Biochemist: The target is glutaredoxin 1 from Pseudomonadota: MKFRLYTKNNCPYCQAAISLLAENQKEFECYALDKQPKLLTEIKETYKWGTVPIVVEITEGQEKFIGGFTDLKEYLNKGKQLLQG

The starting nanobody is: QVQLVESGGGLVQPGGSLRLSCAASGFISDNIEMGWYRQAPGKQRELVARFDEGGRPIYADSVKGRFTISGDNAKNTVYLQMNSLKPEDTAVYYCNAEEESPGEIPVMRNYWGQGTQVTVSS

A model of the two together, with the target as the first chain:
Amino acid sequence: MKFRLYTKNNCPYCQAAISLLAENQKEFECYALDKQPKLLTEIKETYKWGTVPIVVEITEGQEKFIGGFTDLKEYLNKGKQLLQG
Amino acid sequence: QVQLVESGGGLVQPGGSLRLSCAASGFISDNIEMGWYRQAPGKQRELVARFDEGGRPIYADSVKGRFTISGDNAKNTVYLQMNSLKPEDTAVYYCNAEEESPGEIPVMRNYWGQGTQVTVSS
């Protein structure tokens, strides 16, 4: 299972999300869409999410929309509680 | 599919040496950067050694002068020579790879190995 991020350069929350995934030993792929503004607009509409990063988890071909940085942080903390507990 | 396979871990006495290897396969680009991290029980994973953008080694302060990272780009393989091992070096050591695909949509991918246990005990 892995994560997919849609991002832009010079985006502090995008950098924070990438760092958070790395710290939690997650595999991920990050698509920087600075040169593709029409595609980024389409992706925002698809997930109904107006900001970057847009974070998606992929498990066995199924997508789960996570949200932005704050949502990812909360999502990963819940996962840690299950493993600890 | 990308696979990272670590080897070379084990049990060693203080002052001993070990050499870790990580062999990687399945990348779709030639732009790969690899490195080593470790995680002791109850602690967060920390950088041990990696290469910077210029190909120069970067080490955690706690291992400088004792550990050496090296690589073989033709084989997508990275090594960690660990000398003068201490009990505080006891951890699971993980190989990491970052793959970059430049272009109209730059993509960065991050991969982890399963880890190899290093135990330094009297």

Structural biologist: All structures and binding outcomes here are computed predictions, not laboratory measurements.

Biochemist: Numbering sequentially along each chain, do the nanobody changes p.Glu33Arg, p.Glu100Tyr and p.Val107Ile together bring stronger predicted binding than the starting design?

Structural biologist: Yes, stronger binding is predicted, so this variant becomes the current lead. In the binder's CDR3 loop, Ile107 rests against target Tyr31 as valine does, and its extra carbon may cover the ring better. Binder positions 33, in CDR1, and 100, in CDR3, make no lasting target contact before or after. Framework Trp112 also gains a hydrogen bond to the backbone of target Lys26. No single change can take the credit.

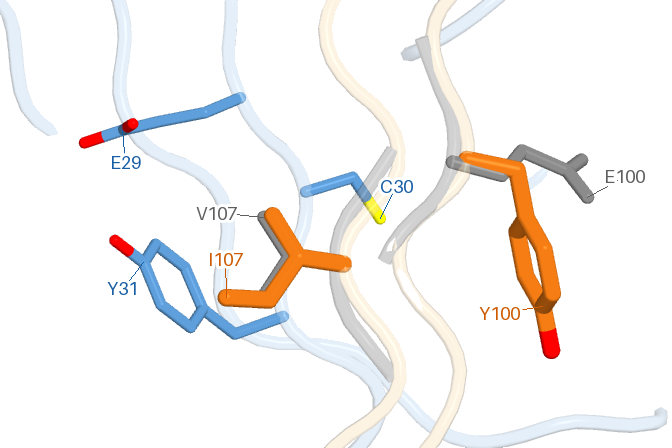
Close-up of p.Val107Ile and p.Glu100Tyr, with old side chains gray, new ones orange, and target Glu29, Cys30 and Tyr31 blue. Each close-up shows one of several predicted models, with close polar atoms joined by dashes; only those that persist from model to model count as bonds in the text.

Biochemist: What do p.Ile105Ser, p.Ile107Val and p.Asn110Leu, all in CDR3, do to binding?

Structural biologist: They sharply weaken predicted binding, leaving no reliable docking arrangement. In the current lead, Ile105 nestles against target Tyr31, Leu33 and Gln36, which small, polar serine would probably cover poorly. Asn110 touches target Phe28, pairs with its backbone and hydrogen-bonds to the backbone of target Lys26. Val107 is tolerated in the starting design, so suspicion falls on the other two changes.

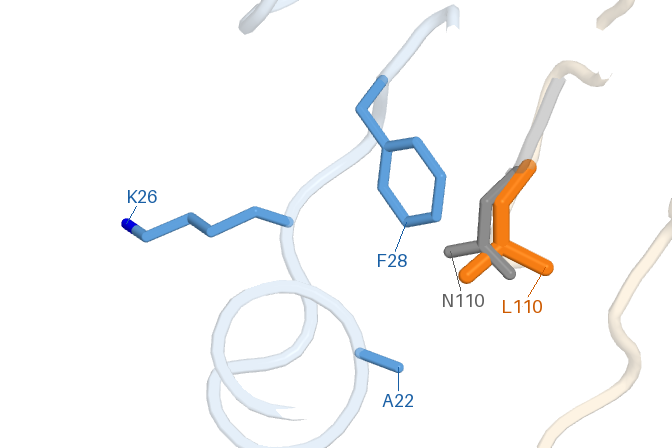
Close-up of p.Asn110Leu with target Ala22, Lys26 and Phe28.

Biochemist: Does p.Arg109Tyr retain, exceed or fall short of the current lead's binding?

Structural biologist: It falls far short in the prediction, and the binder's placement becomes uncertain. Arg109, in CDR3, lies along target Glu29 and forms a salt bridge with it. Tyrosine has no positive charge, so losing that pairing is a likely cause.

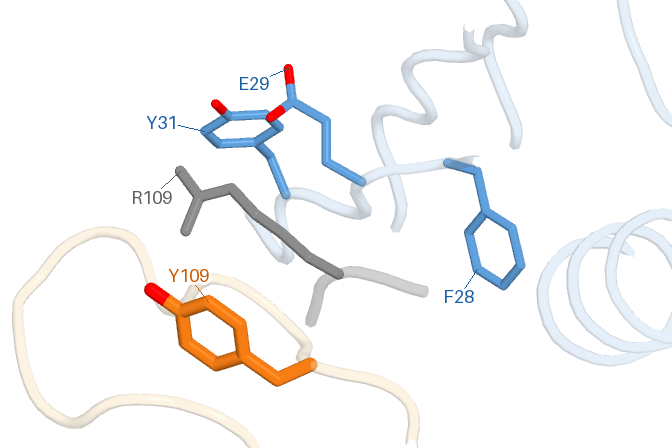
Close-up of p.Arg109Tyr with target Phe28, Glu29 and Tyr31.

Biochemist: Does p.Pro106Arg undermine what the current lead does well?

Structural biologist: Yes, it is predicted to undermine it severely, with no dependable complex. Pro106, in CDR3, sits against target Ala32, and their backbones share a hydrogen bond. Proline's ring restricts the backbone and may hold the loop in shape for that bond, which flexible arginine would do less well.

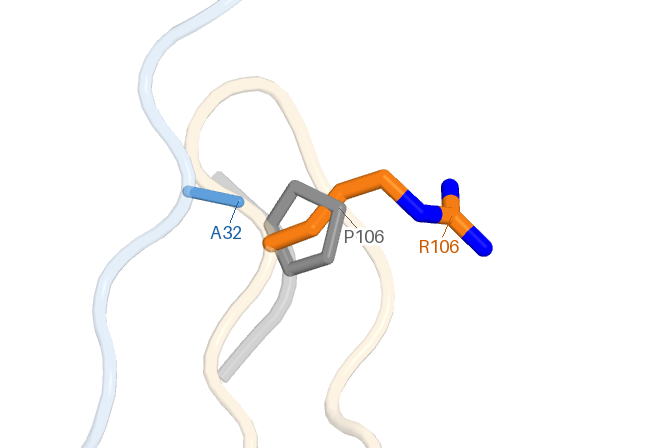
Close-up of p.Pro106Arg with target Ala32.

Biochemist: Do p.Glu104Thr and p.Ile105Tyr bring about stronger binding?

Structural biologist: No, predicted binding weakens greatly, and no convincing fit emerges. Glu104, in CDR3, only grazes target Lys35 and Gln36, whereas Ile105 is well seated against target Tyr31, Leu33 and Gln36. Tyrosine may be the wrong shape for that spot, though the two effects cannot be separated.

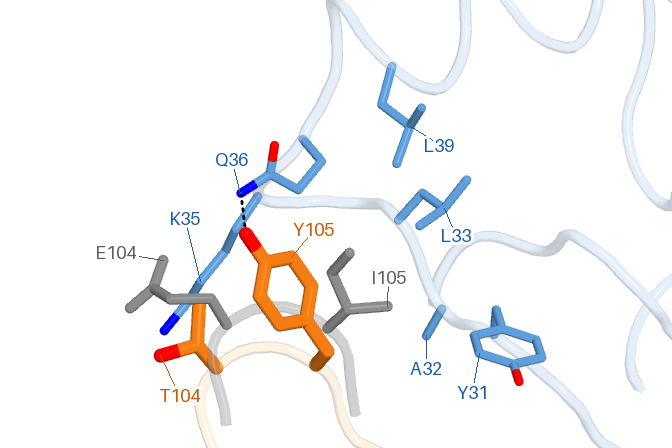
Close-up of p.Ile105Tyr and p.Glu104Thr with target Tyr31, Leu33, Lys35 and Gln36.

Biochemist: What does p.Asn110Asp do to binding?

Structural biologist: It weakens predicted binding drastically, and the docking is no longer trustworthy. Aspartate is about the size of asparagine but negatively charged. I infer that this charge is unwelcome against the ring of target Phe28 and beside the backbone of target Lys26, where neutral Asn110 sits.

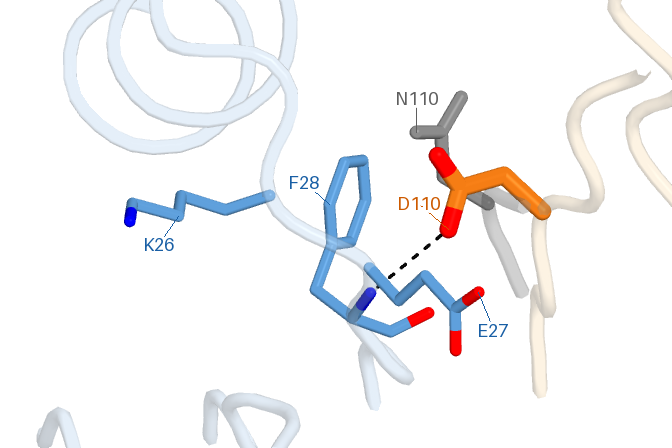
Close-up of p.Asn110Asp with target Lys26, Glu27 and Phe28.

Biochemist: With p.Ile32Thr, p.Glu104Pro and p.Met108Thr, is binding retained, improved or reduced?

Structural biologist: It is much reduced in the prediction. In CDR3, Thr108 keeps methionine's backbone hydrogen bond to target Cys30 but loses its contact with target Phe28, probably because threonine is too short. Binder position 32, in CDR1, has no stable target contact either way, and Pro104 brushes target Lys35 and Gln36 as glutamate does. The lost ring contact is the likeliest cause, though it is not isolated.

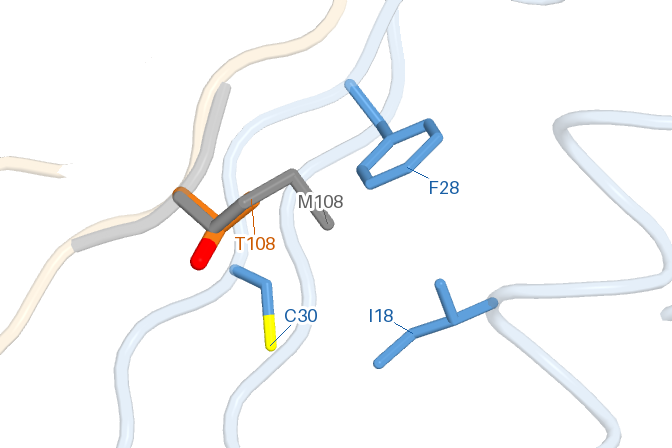
Close-up of p.Met108Thr with target Ile18, Phe28 and Cys30.

Biochemist: Do p.Ile105Thr and p.Pro106Arg undermine the current lead?

Structural biologist: Yes, predicted binding suffers heavily, without a settled position on the target. Threonine offers less nonpolar surface to target Tyr31, Leu33 and Gln36, and arginine again replaces the proline against target Ala32. Since p.Pro106Arg is so damaging alone, this says little about threonine.

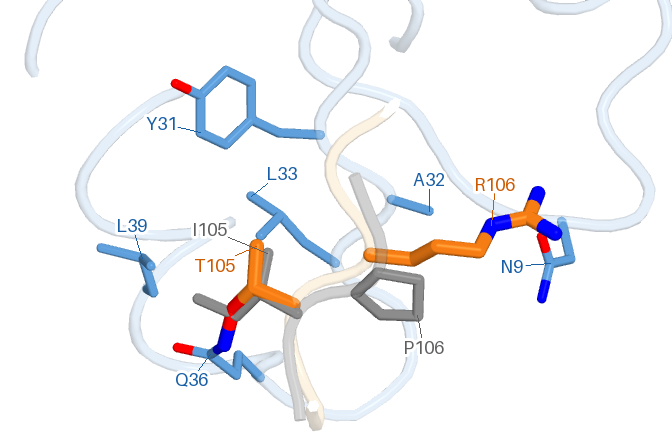
Close-up of p.Ile105Thr and p.Pro106Arg with target Tyr31, Ala32, Leu33 and Gln36.

Biochemist: Is binding stronger with p.Ile105Glu and p.Arg109Phe?

Structural biologist: No, it is predicted to be far weaker, and the complex cannot be placed reliably. Glutamate brings charge to a position facing target Tyr31 and Leu33, while phenylalanine removes the charge that pairs with target Glu29. Either could be responsible.

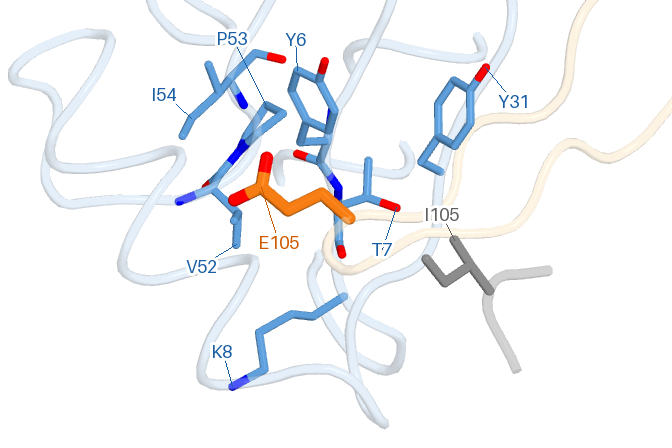
Close-up of p.Ile105Glu, overlaid on the earlier design's pose, with target residues including Tyr6, Lys8 and Tyr31.

Biochemist: What do p.Glu104Pro and p.Met108Phe do to binding?

Structural biologist: They strengthen predicted binding, and both carry forward into the current lead. Like methionine, Phe108 contacts target Phe28 and keeps the backbone bond to target Cys30; its aromatic ring may fit that nonpolar surface better. Pro104 still only skims target Lys35 and Gln36 but could stiffen the loop. Binder Trp112 trades its hydrogen bond to target Lys26 for a backbone one to target Glu27. Pro104 also appears in the much weaker Thr108 variant, which suggests position 108 matters, but neither change is tested alone.

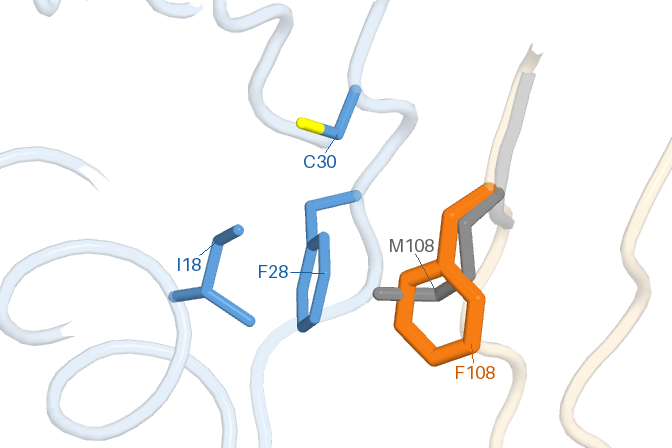
Close-up of p.Met108Phe with target Ile18, Phe28 and Cys30.

Biochemist: Does p.Arg109Phe by itself retain, exceed or fall short of this lead's binding?

Structural biologist: It is predicted to fall far short, with no credible bound arrangement. As with tyrosine, an uncharged ring cannot replace the salt bridge to target Glu29.

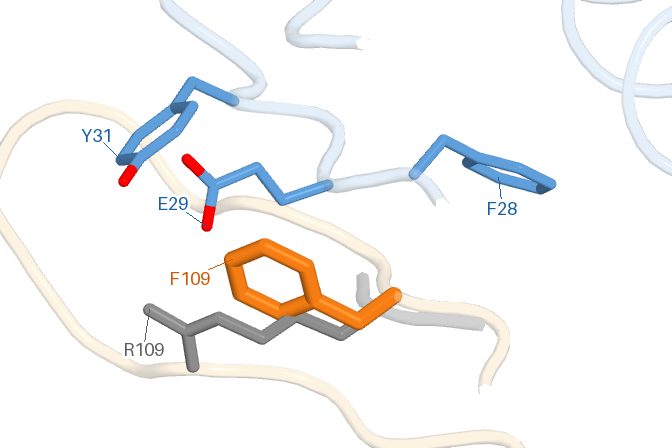
Close-up of p.Arg109Phe, overlaid on the earlier design's pose, with target Phe28, Glu29 and Tyr31.

Biochemist: Do p.Ile105His, p.Phe108Ile and p.Arg109Leu undermine the current lead?

Structural biologist: Yes, the predicted loss is large, and the binding geometry is unresolved. Histidine is more polar than the isoleucine against target Tyr31 and Leu33, Ile108 offers target Phe28 a shorter side chain, and leucine cannot form a salt bridge with target Glu29. The blame cannot be divided among them.

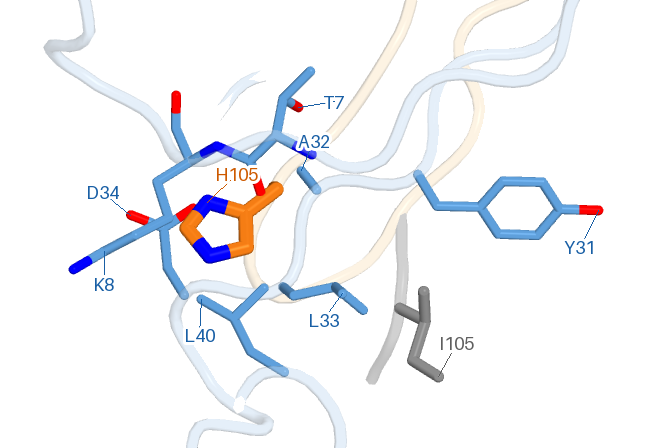
Close-up of p.Ile105His, overlaid on the earlier design's pose, with target residues including Tyr31, Ala32 and Leu33.

Biochemist: Do p.Arg109Val and p.Tyr111His yield stronger binding?

Structural biologist: No, predicted binding drops steeply, again without dependable docking. Tyr111, in CDR3, has only a glancing contact with target Glu27. Valine gives up both arginine's reach and its charge toward target Glu29, so it is the likelier cause.

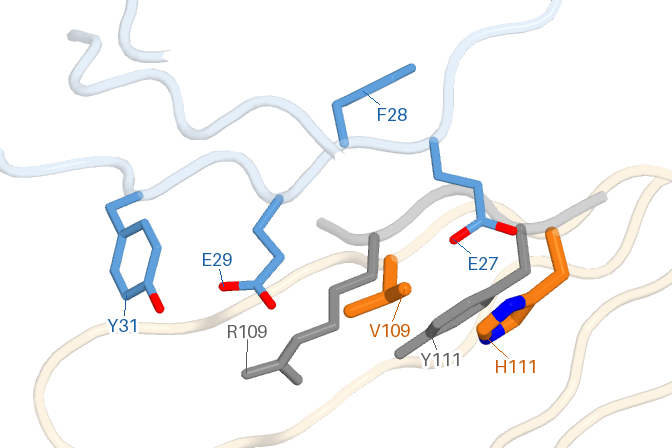
Close-up of p.Arg109Val and p.Tyr111His with target Glu27, Phe28, Glu29 and Tyr31.

Biochemist: What does p.Arg109Lys do to binding?

Structural biologist: It greatly weakens predicted binding. Lysine still lies against target Glu29, but the salt bridge disappears. Positive charge alone therefore seems insufficient. Arginine's longer reach and flat guanidinium group, which can engage both carboxylate oxygens, probably matter.

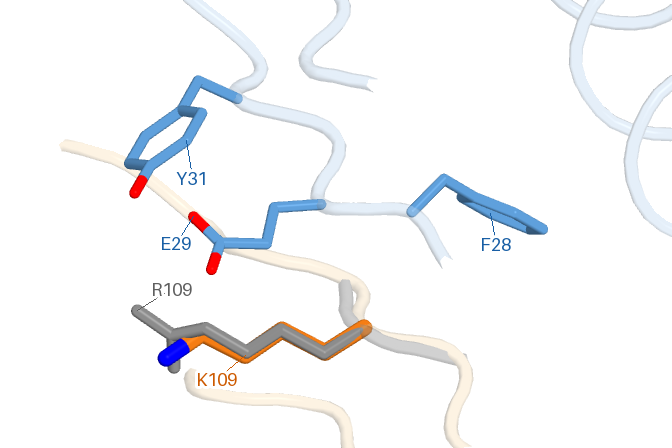
Close-up of p.Arg109Lys with target Phe28, Glu29 and Tyr31.

Biochemist: Does p.Asn110Val retain, exceed or fall short of the current lead's binding?

Structural biologist: It exceeds it in the prediction and becomes the current lead. Valine keeps both the backbone pairing and the contact with target Phe28. The hydrogen bond to target Lys26 is lost, while binder Arg109 and Tyr111 now touch target Met1. Valine's branched, nonpolar side chain favors a strand shape and plausibly suits the neighboring ring. With the Lys26 bond dispensable, aspartate's poor showing looks more like a penalty for charge.

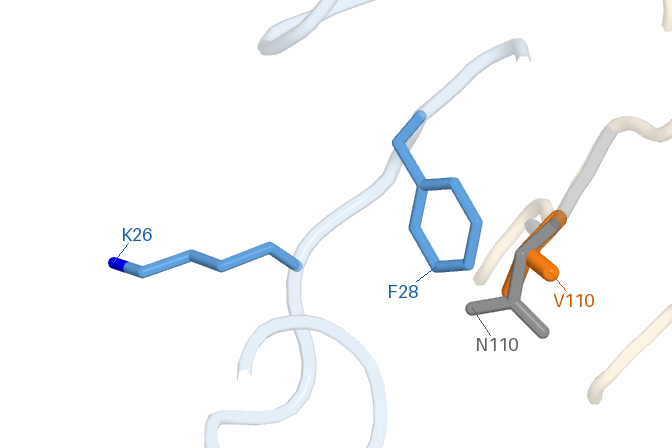
Close-up of p.Asn110Val with target Lys26 and Phe28.

Biochemist: Do p.Ile105Trp and p.Phe108Asp undermine the current lead?

Structural biologist: Yes, predicted binding is far weaker, and no reliable complex forms in the model. Tryptophan may crowd the spot by target Tyr31, Leu33 and Gln36, while aspartate swaps the ring against target Phe28 for a short, charged group. Either or both could explain it.

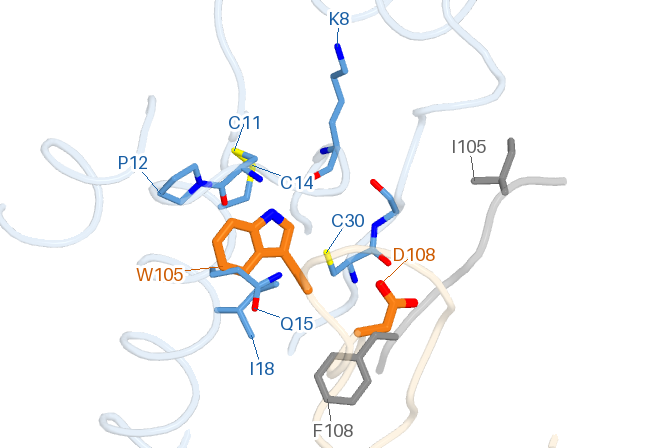
Close-up of p.Ile105Trp and p.Phe108Asp, overlaid on the earlier design's pose, with target residues including Ile18, Cys30 and Tyr31.

Biochemist: Which design is best overall?

Structural biologist: The one carrying p.Glu33Arg, p.Glu100Tyr, p.Glu104Pro, p.Val107Ile, p.Met108Phe and p.Asn110Val. Its predicted binding is far better than the starting design's, and its interface is modelled with confidence. Its sequence is: QVQLVESGGGLVQPGGSLRLSCAASGFISDNIRMGWYRQAPGKQRELVARFDEGGRPIYADSVKGRFTISGDNAKNTVYLQMNSLKPEDTAVYYCNAEEYSPGPIPIFRVYWGQGTQVTVSS

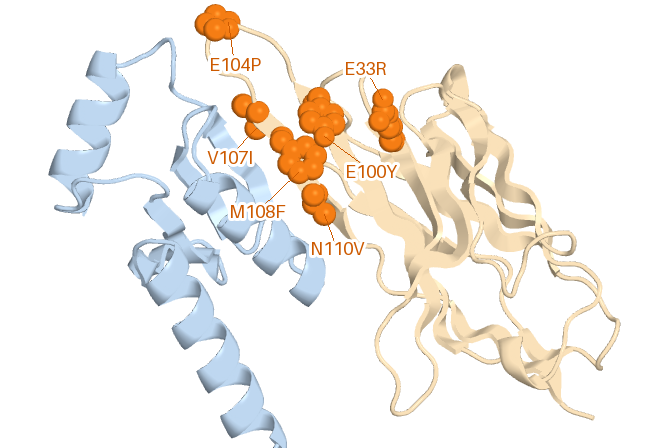
The whole final complex, with the target pale blue, the binder pale orange and side chains that differ from the start as orange spheres.

Biochemist: What does this target want from a binder?

Structural biologist: The predictions favor a CDR3 that runs alongside the target's strand from Phe28 to Ala32, with backbone hydrogen bonds from binder positions 106, 108 and 110 to target Ala32, Cys30 and Phe28, respectively.

On the binder, they favor proline at 106, arginine at 109 for the salt bridge to target Glu29, and a large nonpolar residue at 108 with a compact, neutral one at 110, both against target Phe28. Isoleucine suits 105 and 107, against target Tyr31. Every variant replacing Ile105 fares much worse, though each carries other changes too. Framework Arg45 and Trp112 complete the interface at target Gln25, with Trp112 also engaging target Glu27.

The predictions argue against replacing Arg109, even with lysine, against arginine at 106 or aspartate at 110, and, less certainly, against short polar residues at 108.